User: What is the target?

Reply: It is a HAD-IB family phosphatase from Gammaproteobacteria, or possibly one domain of it.

User: Here are the sequences.

Target: MKKLFLVDICGTLYRENTTFLFLDNFLGSSDRCITRKNIALKIINKIMLVFFRFDLIKFYSLKRLKGISQETLYVEAAKICRSKLTENIGIHQFIDLKKQDGYDIVLVSATIDPVASYISSSLGIRCISSQLKYDNDKCLGVLEDDIFFTKHKKVSDLLLKYDLVEMITDNKTDLPLCQKCNRFYGVSYSKKDAHFWSENGAYKVYEL

Starting minibinder: DDDDDGLSEEERRQIKLIFDLAEGIMLALARARARRRGSSRRSLRRAEARIRRIMRDEKEDILEELQ

The predicted pose of the binder on its target:
């Protein structure tokens, strides 16, 4: 029997949104004063994301990467992630138990390739992620592939290779992919989110 | 210079007002779309309920995140 365990990264393996952890630290835009001044922008961005499937803040942040070499992005992502990621230890332990029980582990995350590359290498686990677009090894400041809403399509062929598929995620937009799994687990940071996962058929909810 | 603090009462009030405005705009857009398409009253009520639920949920998420 071939068994697959799909694992989300942002908010699941680590507490942080790993894309914004990288962008904020690399671009020096982690000024909390700027973030507070832009509360209206955060709300507008949430509305755009929920109703129009467009992340304005991500879009403009990624444009600031234009012209930067792929090598620089990968090196700096490794430096930032190595020093600043906060592991959800219980989730890492759960993944280790799944490995011991014969599951193939695959990370599936909307994080960008420089971050995904570091995490994949650090853990020795294959990662399917969003991908920046490059020309002559220079970032174009846009995504070639954004899987935030399309993880279920992205892994559909992978799922066919397995007899049993399970998933763990904190991201509600992963629910379509979760529904293709034999079992899925929710990760939550609030009772409201825990309730969401329970109502939607999660086998268990890890409350952090 | 209040970067260390959680949300002030004024900031919380402003967030709620912004969400009320956004909700009103989204409801107005939904109603205009329903008129153009000739949507049933039931279909429109479902769309409005969805908008209100989403706005409530996202407002709560933002307030929790920024506290």
């Amino acid at each position: 029997m071939k068994k697959l365990f799909l694992v989300d990264i942002c908010g699941t393996l680590y507490r942080e949104n790993t894309t914004f952890l990288f962008l904020d630290n690399f671009l020096g835009s982690s000024d909390r004063c700027i973030t507070r001044k832009n509360i209206a922008l955060k709300i507008i961005n949430k509305i755009m994301l929920v109703f129009f499937r467009f992340d304005l803040i991500k879009f403009y942040s990624l444009k600031r990467l234009k012209g930067i070499s792929q090598e620089t992005l990968y090196v700096e992502a490794a430096k930032i992630c190595r020093s600043k990621l906060t592991e959800n230890i219980g989730i890492h332990q759960f993944i280790d138990l799944k490995k011991q029980d014969g599951y193939d582990i695959v990370l599936v995350s909307a994080t960008i390739d420089p971050v995904a590359s570091y995490i994949s290498s650090s853990l020795g686990i294959r990662c399917i992620s969003s991908q920046l677009k490059y020309d002559n090894d220079k970032c174009l400041g846009v995504l070639e592939d954004d899987i935030f809403f399309t993880k279920h399509k992205k892994v559909s062929d992978l799922l066919l290779k397995y007899d049993l598929v399970e998933m763990i995620t904190d991201n509600k937009t992963d629910l379509p992919l979760c529904q293709k799994c034999n079992r899925f687990y929710g990760v939550s940071y609030s009772k409201k989110d825990a309730h969401f996962w329970s109502e939607n058929g999660a086998y268990k909810v890890y409350e952090l | 210079d209040d970067d260390d603090d959680g949300l002030s009462e004024e900031e919380r009030r402003q967030i709620k007002l912004i969400f009320d405005l956004a909700e009103g705009i989204m409801l107005a857009l939904a109603r205009a779309r329903a008129r153009r398409r000739g949507s049933s009253r039931r279909s429109l009520r479902r769309a409005e309920a969805r908008i209100r639920r989403i706005m409530r949920d996202e407002k709560e998420d933002i307030l929790e995140e920024l506290q």

Where does the binder sit?

Reply: Its two helices lie against a greasy helical stretch of the target, from Ile39 to Phe52, with the target's Lys42, Lys46 and Lys192 offering positive charge. All structures and binding outcomes here come from computation, not experiment.

User: Consider I54T. Does it raise, lower or preserve binding?

Reply: It is predicted to preserve it. In the binder's second helix, Ile54 rests on the target's Val50 and Phe51. The smaller, polar threonine keeps only Phe51, while the binder's Gly6 and Glu11 pick up the target's Arg36. The Val50 contact may be dispensable, or its loss offset. The starting design remains the running best.

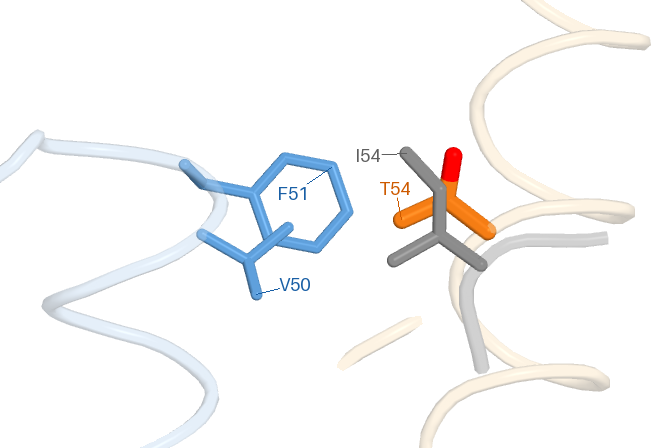
I54T beside the target's Val50 and Phe51, with the old side chain gray, the new one orange and target residues blue. Each close-up shows one of several predicted models, with close polar atoms joined by dashes; only those that persist from model to model count as bonds in the text.

User: Rank A22L against the running best: which binds more strongly?

Reply: The variant, by prediction. Ala22, in the first helix, only grazes the target's Ile47, whereas leucine lightly touches Ile43 too. A longer nonpolar side chain probably fills spare room, outweighing the loss of a backbone hydrogen bond between the binder's Asp57 and the target's Lys192. A22L is carried forward.

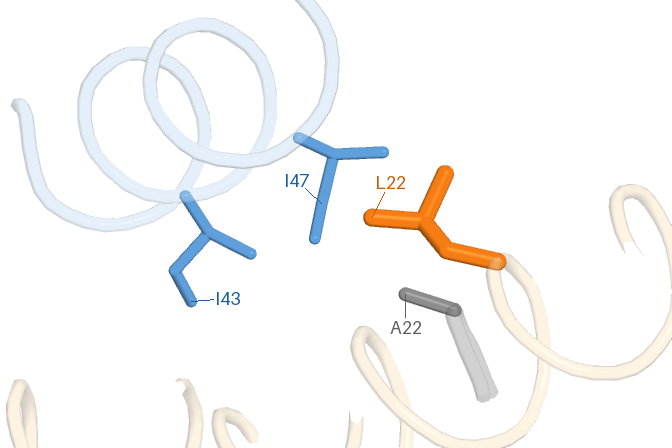
A22L with the target's Ile43 and Ile47.

User: Is binding enhanced by M55W?

Reply: No, predicted binding is greatly diminished. Met55, in the second helix, nestles against the target's Ile47 and Phe51. With tryptophan, no reliable complex emerges, perhaps because its rigid rings cannot fit where flexible methionine does.

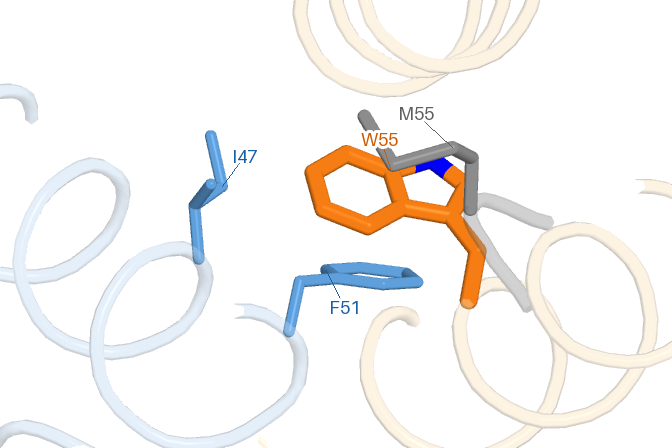
M55W with the target's Ile47 and Phe51.

User: My colleague thinks F19M binds more poorly than the running best. Is that true?

Reply: Yes, the prediction is far poorer. Phe19, in the first helix, lies against the target's Ile43, and methionine leaves the binder's placement uncertain. The broad ring may give support that a slender chain cannot.

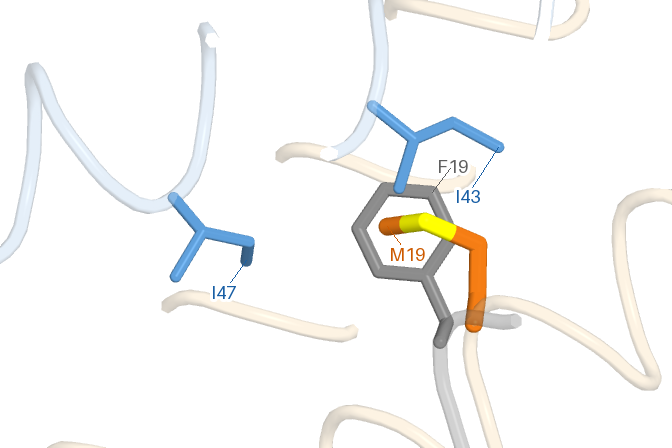
F19M with the target's Ile43 and Ile47.

User: How does I62F fare?

Reply: It is predicted to fare better. Ile62, in the second helix, touches the target's Lys42 and Lys46, and phenylalanine also reaches Ile39 and Ile43. The ring plausibly covers both the isoleucines and the lysines' hydrocarbon stems. The binder's Met26 gains the target's Ile47, although Glu65 loses its salt bridge to the target's Lys42 and Leu66 leaves the target's Ile39. I62F joins the running best.

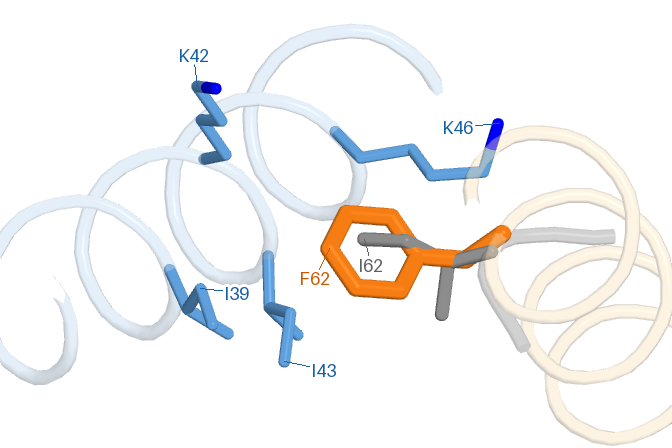
I62F among the target's Ile39, Lys42, Ile43 and Lys46.

User: Consider E10A with E11D. Do they raise, lower or preserve binding?

Reply: They raise predicted binding. Neither glutamate, early in the first helix, has a lasting target contact. Ala10 has none either, but Asp11 forms a salt bridge with the target's Arg36, and the binder's Phe62 and Leu66 gain the target's Ile34. The charge pair may help, though neither mutation can be credited alone. Both are kept.

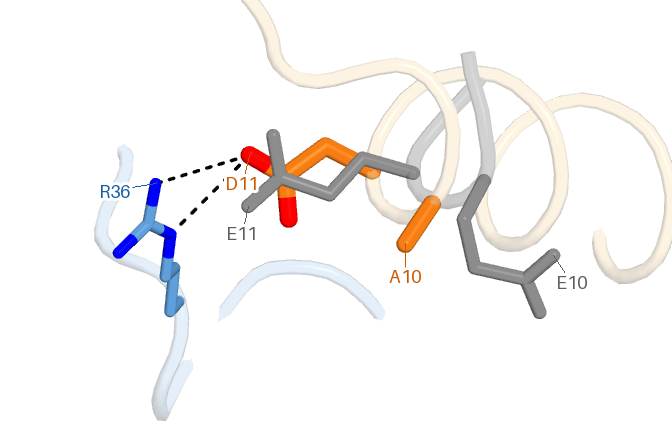
E11D and E10A with the target's Arg36.

User: Rank E58Y with E64T against the running best.

Reply: The running best is predicted to bind far more strongly. In the second helix, Glu58 leans on the target's Val50 and Lys46, forming a salt bridge with the latter, while Glu64 brushes the target's Ser190 and Lys192. The variant has no dependable pose. Removing two acids near lysines could explain that, but their effects cannot be separated here.

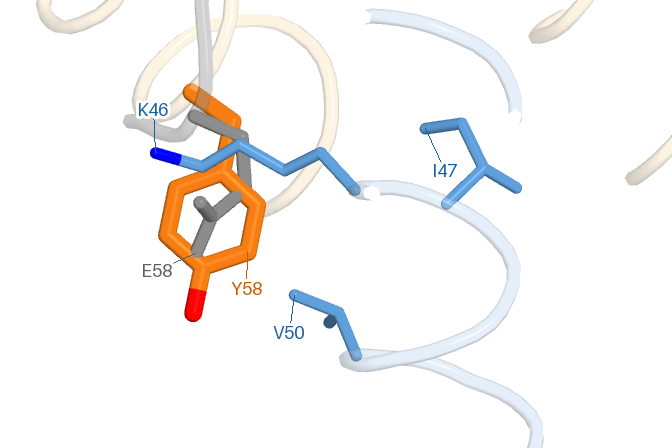
E58Y with the target's Lys46, Ile47 and Val50.

User: Is binding enhanced by E64K?

Reply: No, it is diminished in the prediction. Lysine loses Glu64's faint contact with the target's Ser190 and still skims Lys192, so like charges may repel. The binder's Asp57 also loses its hydrogen bond to the target's Lys192, which had returned in the running best.

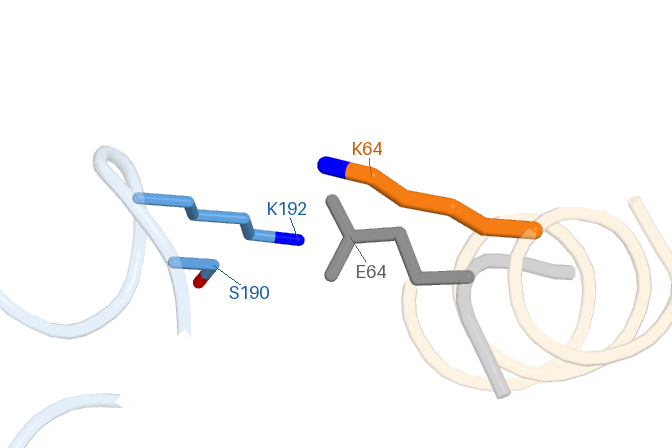
E64K near the target's Ser190 and Lys192.

User: My colleague expects E58R to bind more poorly than the running best. Do you agree?

Reply: Yes, predicted binding is much weaker, with no trustworthy pose. Arginine replaces the acid that pairs with the target's Lys46 and touches Val50. Both this and the tyrosine variant remove that salt bridge, suggesting that the negative charge matters.

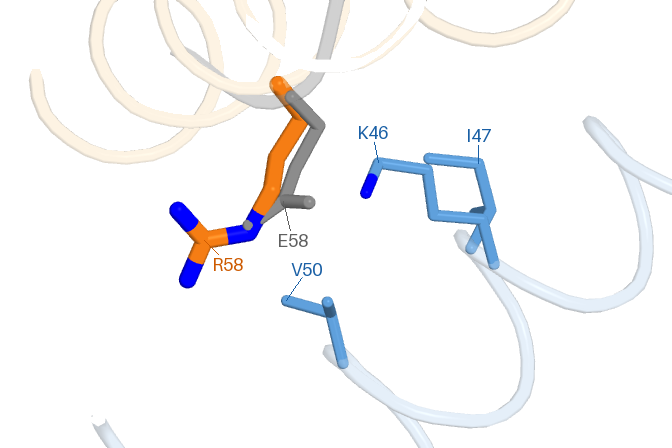
E58R, laid onto the earlier design's pose, with the target's Lys46, Ile47 and Val50.

User: Briefly, how does F62W fare?

Reply: Far worse, according to the prediction. Phe62 touches the target's Ile34, Lys42, Ile43 and Lys46, but tryptophan keeps only Lys42 and Ile43. The binder's Ile54 gains the target's Val50, yet Asp11 and Glu58 lose their salt bridges and Asp57 its hydrogen bond. Phenylalanine seems to fill this space, while the larger side chain may shift the binder.

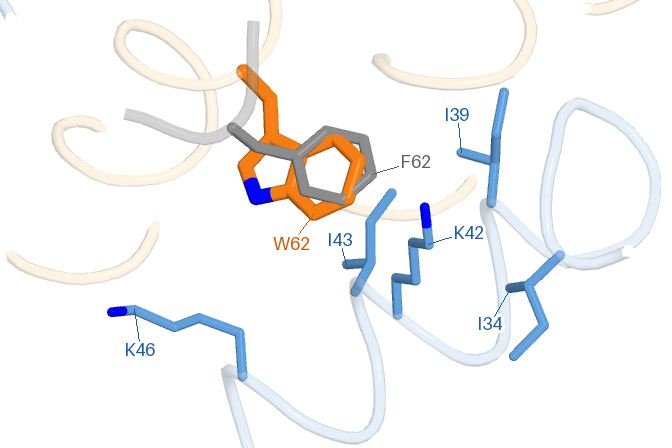
F62W among the target's Ile34, Ile39, Lys42, Ile43 and Lys46.

User: Consider Q14I with L29M. Do they raise, lower or preserve binding?

Reply: They are expected to preserve it. Neither Gln14 nor Leu29, both in the first helix, steadily contacts the target. Ile14 doesn't either, while Met29 reaches the target's Phe52. That contact at the patch's edge apparently adds little, and the running best stands.

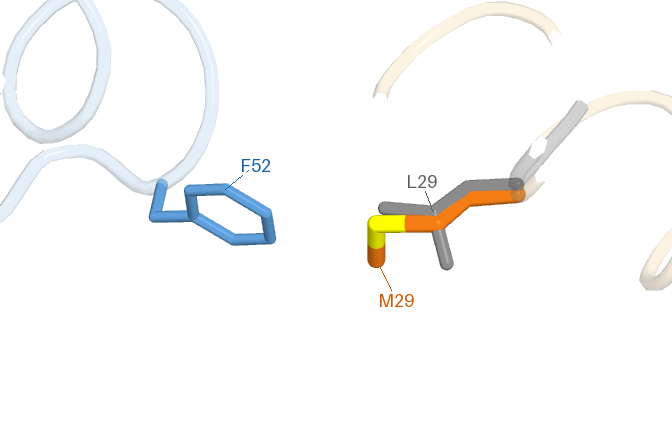
L29M with the target's Phe52.

User: Rank F19M, now on this background, against the running best.

Reply: The running best is far stronger in the prediction. The binder's Phe19 now spans the target's Ile43 and Ile47, and methionine again yields no convincing complex. The mutations kept since evidently don't make up for the ring.

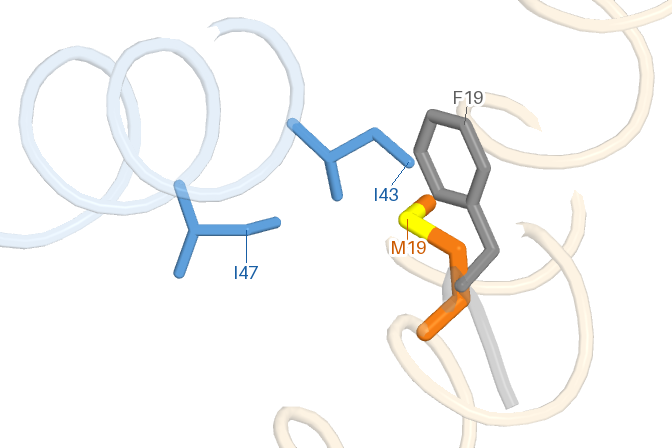
F19M on the updated binder, with the target's Ile43 and Ile47.

User: Is binding enhanced by Q14V with F19I?

Reply: No, modelled binding falls sharply. Val14, like glutamine, makes no steady target contact. Ile19 holds the target's Ile43 but not Ile47. The binder's Leu22 loses the target's Ile44, and Ile54 replaces Glu58 against the target's Val50. Given the methionine results, losing the ring is the likelier cause, though this pair doesn't isolate it.

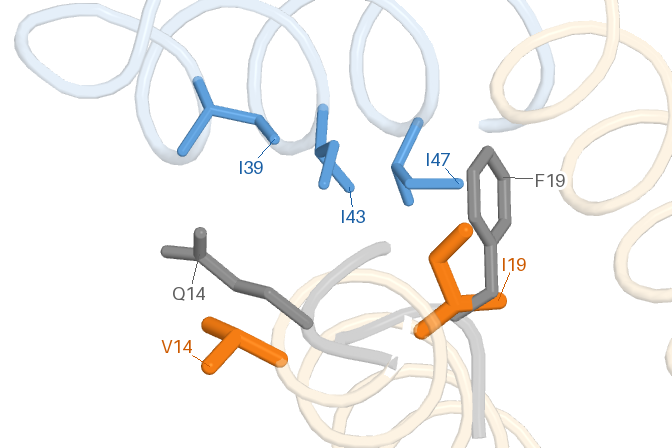
F19I and Q14V with the target's Ile39, Ile43 and Ile47.

User: Is my colleague right that I18F binds more poorly than the running best?

Reply: Yes, far more poorly by prediction. Ile18, in the first helix, sits on the target's Ala40 and Ile43. Phenylalanine adds Ile44, but the binder's Leu22 loses that same contact and Asp57 loses its hydrogen bond. The ring may crowd its neighbor, although the contacts don't fully explain so large a drop.

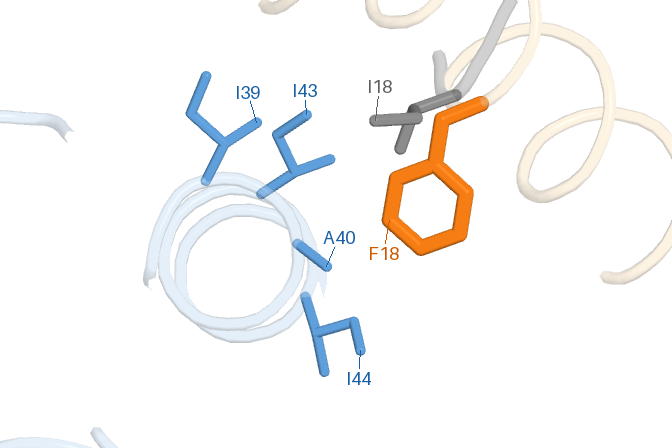
I18F with the target's Ile39, Ala40, Ile43 and Ile44.

User: How does I15L with L22K fare?

Reply: It is predicted to fare much worse. In the first helix, Ile15 covers the target's Ile39 and Ile43, and Leu22 its Ile43, Ile44 and Ile47. The variant has no credible placement. Burying lysine's charge among isoleucines is a likely cost, but the altered branching at position 15 could contribute.

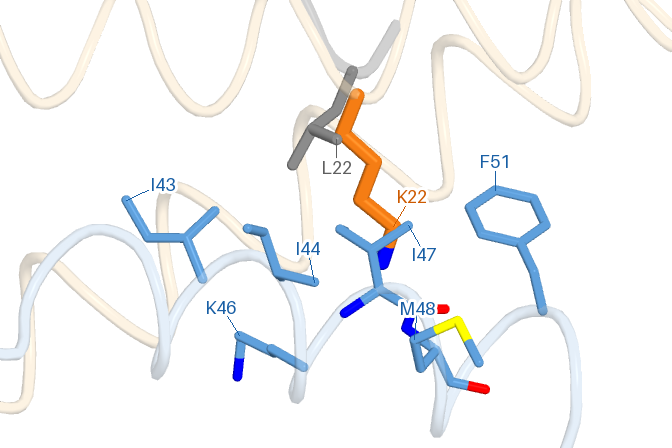
L22K, laid onto the earlier design's pose, with the target's Ile43, Ile44, Lys46, Ile47, Met48 and Phe51.

User: Which design is best overall?

Reply: The one carrying E10A, E11D, A22L and I62F. It is predicted to bind far better than the start, with a confidently modelled interface.

Final sequence: DDDDDGLSEADRRQIKLIFDLLEGIMLALARARARRRGSSRRSLRRAEARIRRIMRDEKEDFLEELQ

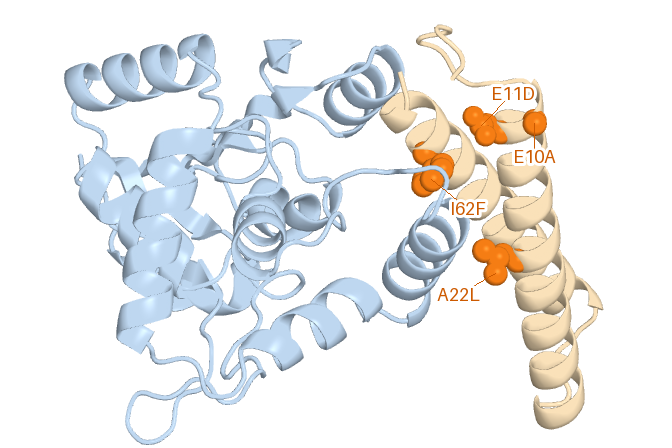
The whole final complex, with the target pale blue, the binder pale orange and side chains that differ from the start as orange spheres.

User: What does this target want from a binder?

Reply: The predictions favor closely fitted nonpolar side chains along the target's greasy helix. On the binder, that means isoleucine at 15 and 18, phenylalanine at 19 and 62, leucine at 22, and methionine at 55, with Met26 and Ile51 covering the target's Phe51. Positions 54, 14 and 29 look more forgiving.

Around this core they favor acids facing the target's positive charges: Glu58 for Lys46, Asp11 for Arg36 (seen together with Ala10), and Glu60 and Asp61 for Lys192, with Asp61 also reaching the target's Lys172.

They disfavor tryptophan at binder positions 55 and 62, phenylalanine at 18, losing the ring at 19, and positive charge at 58, 64 and probably 22. Extra bulk appears useful only where there is room for it.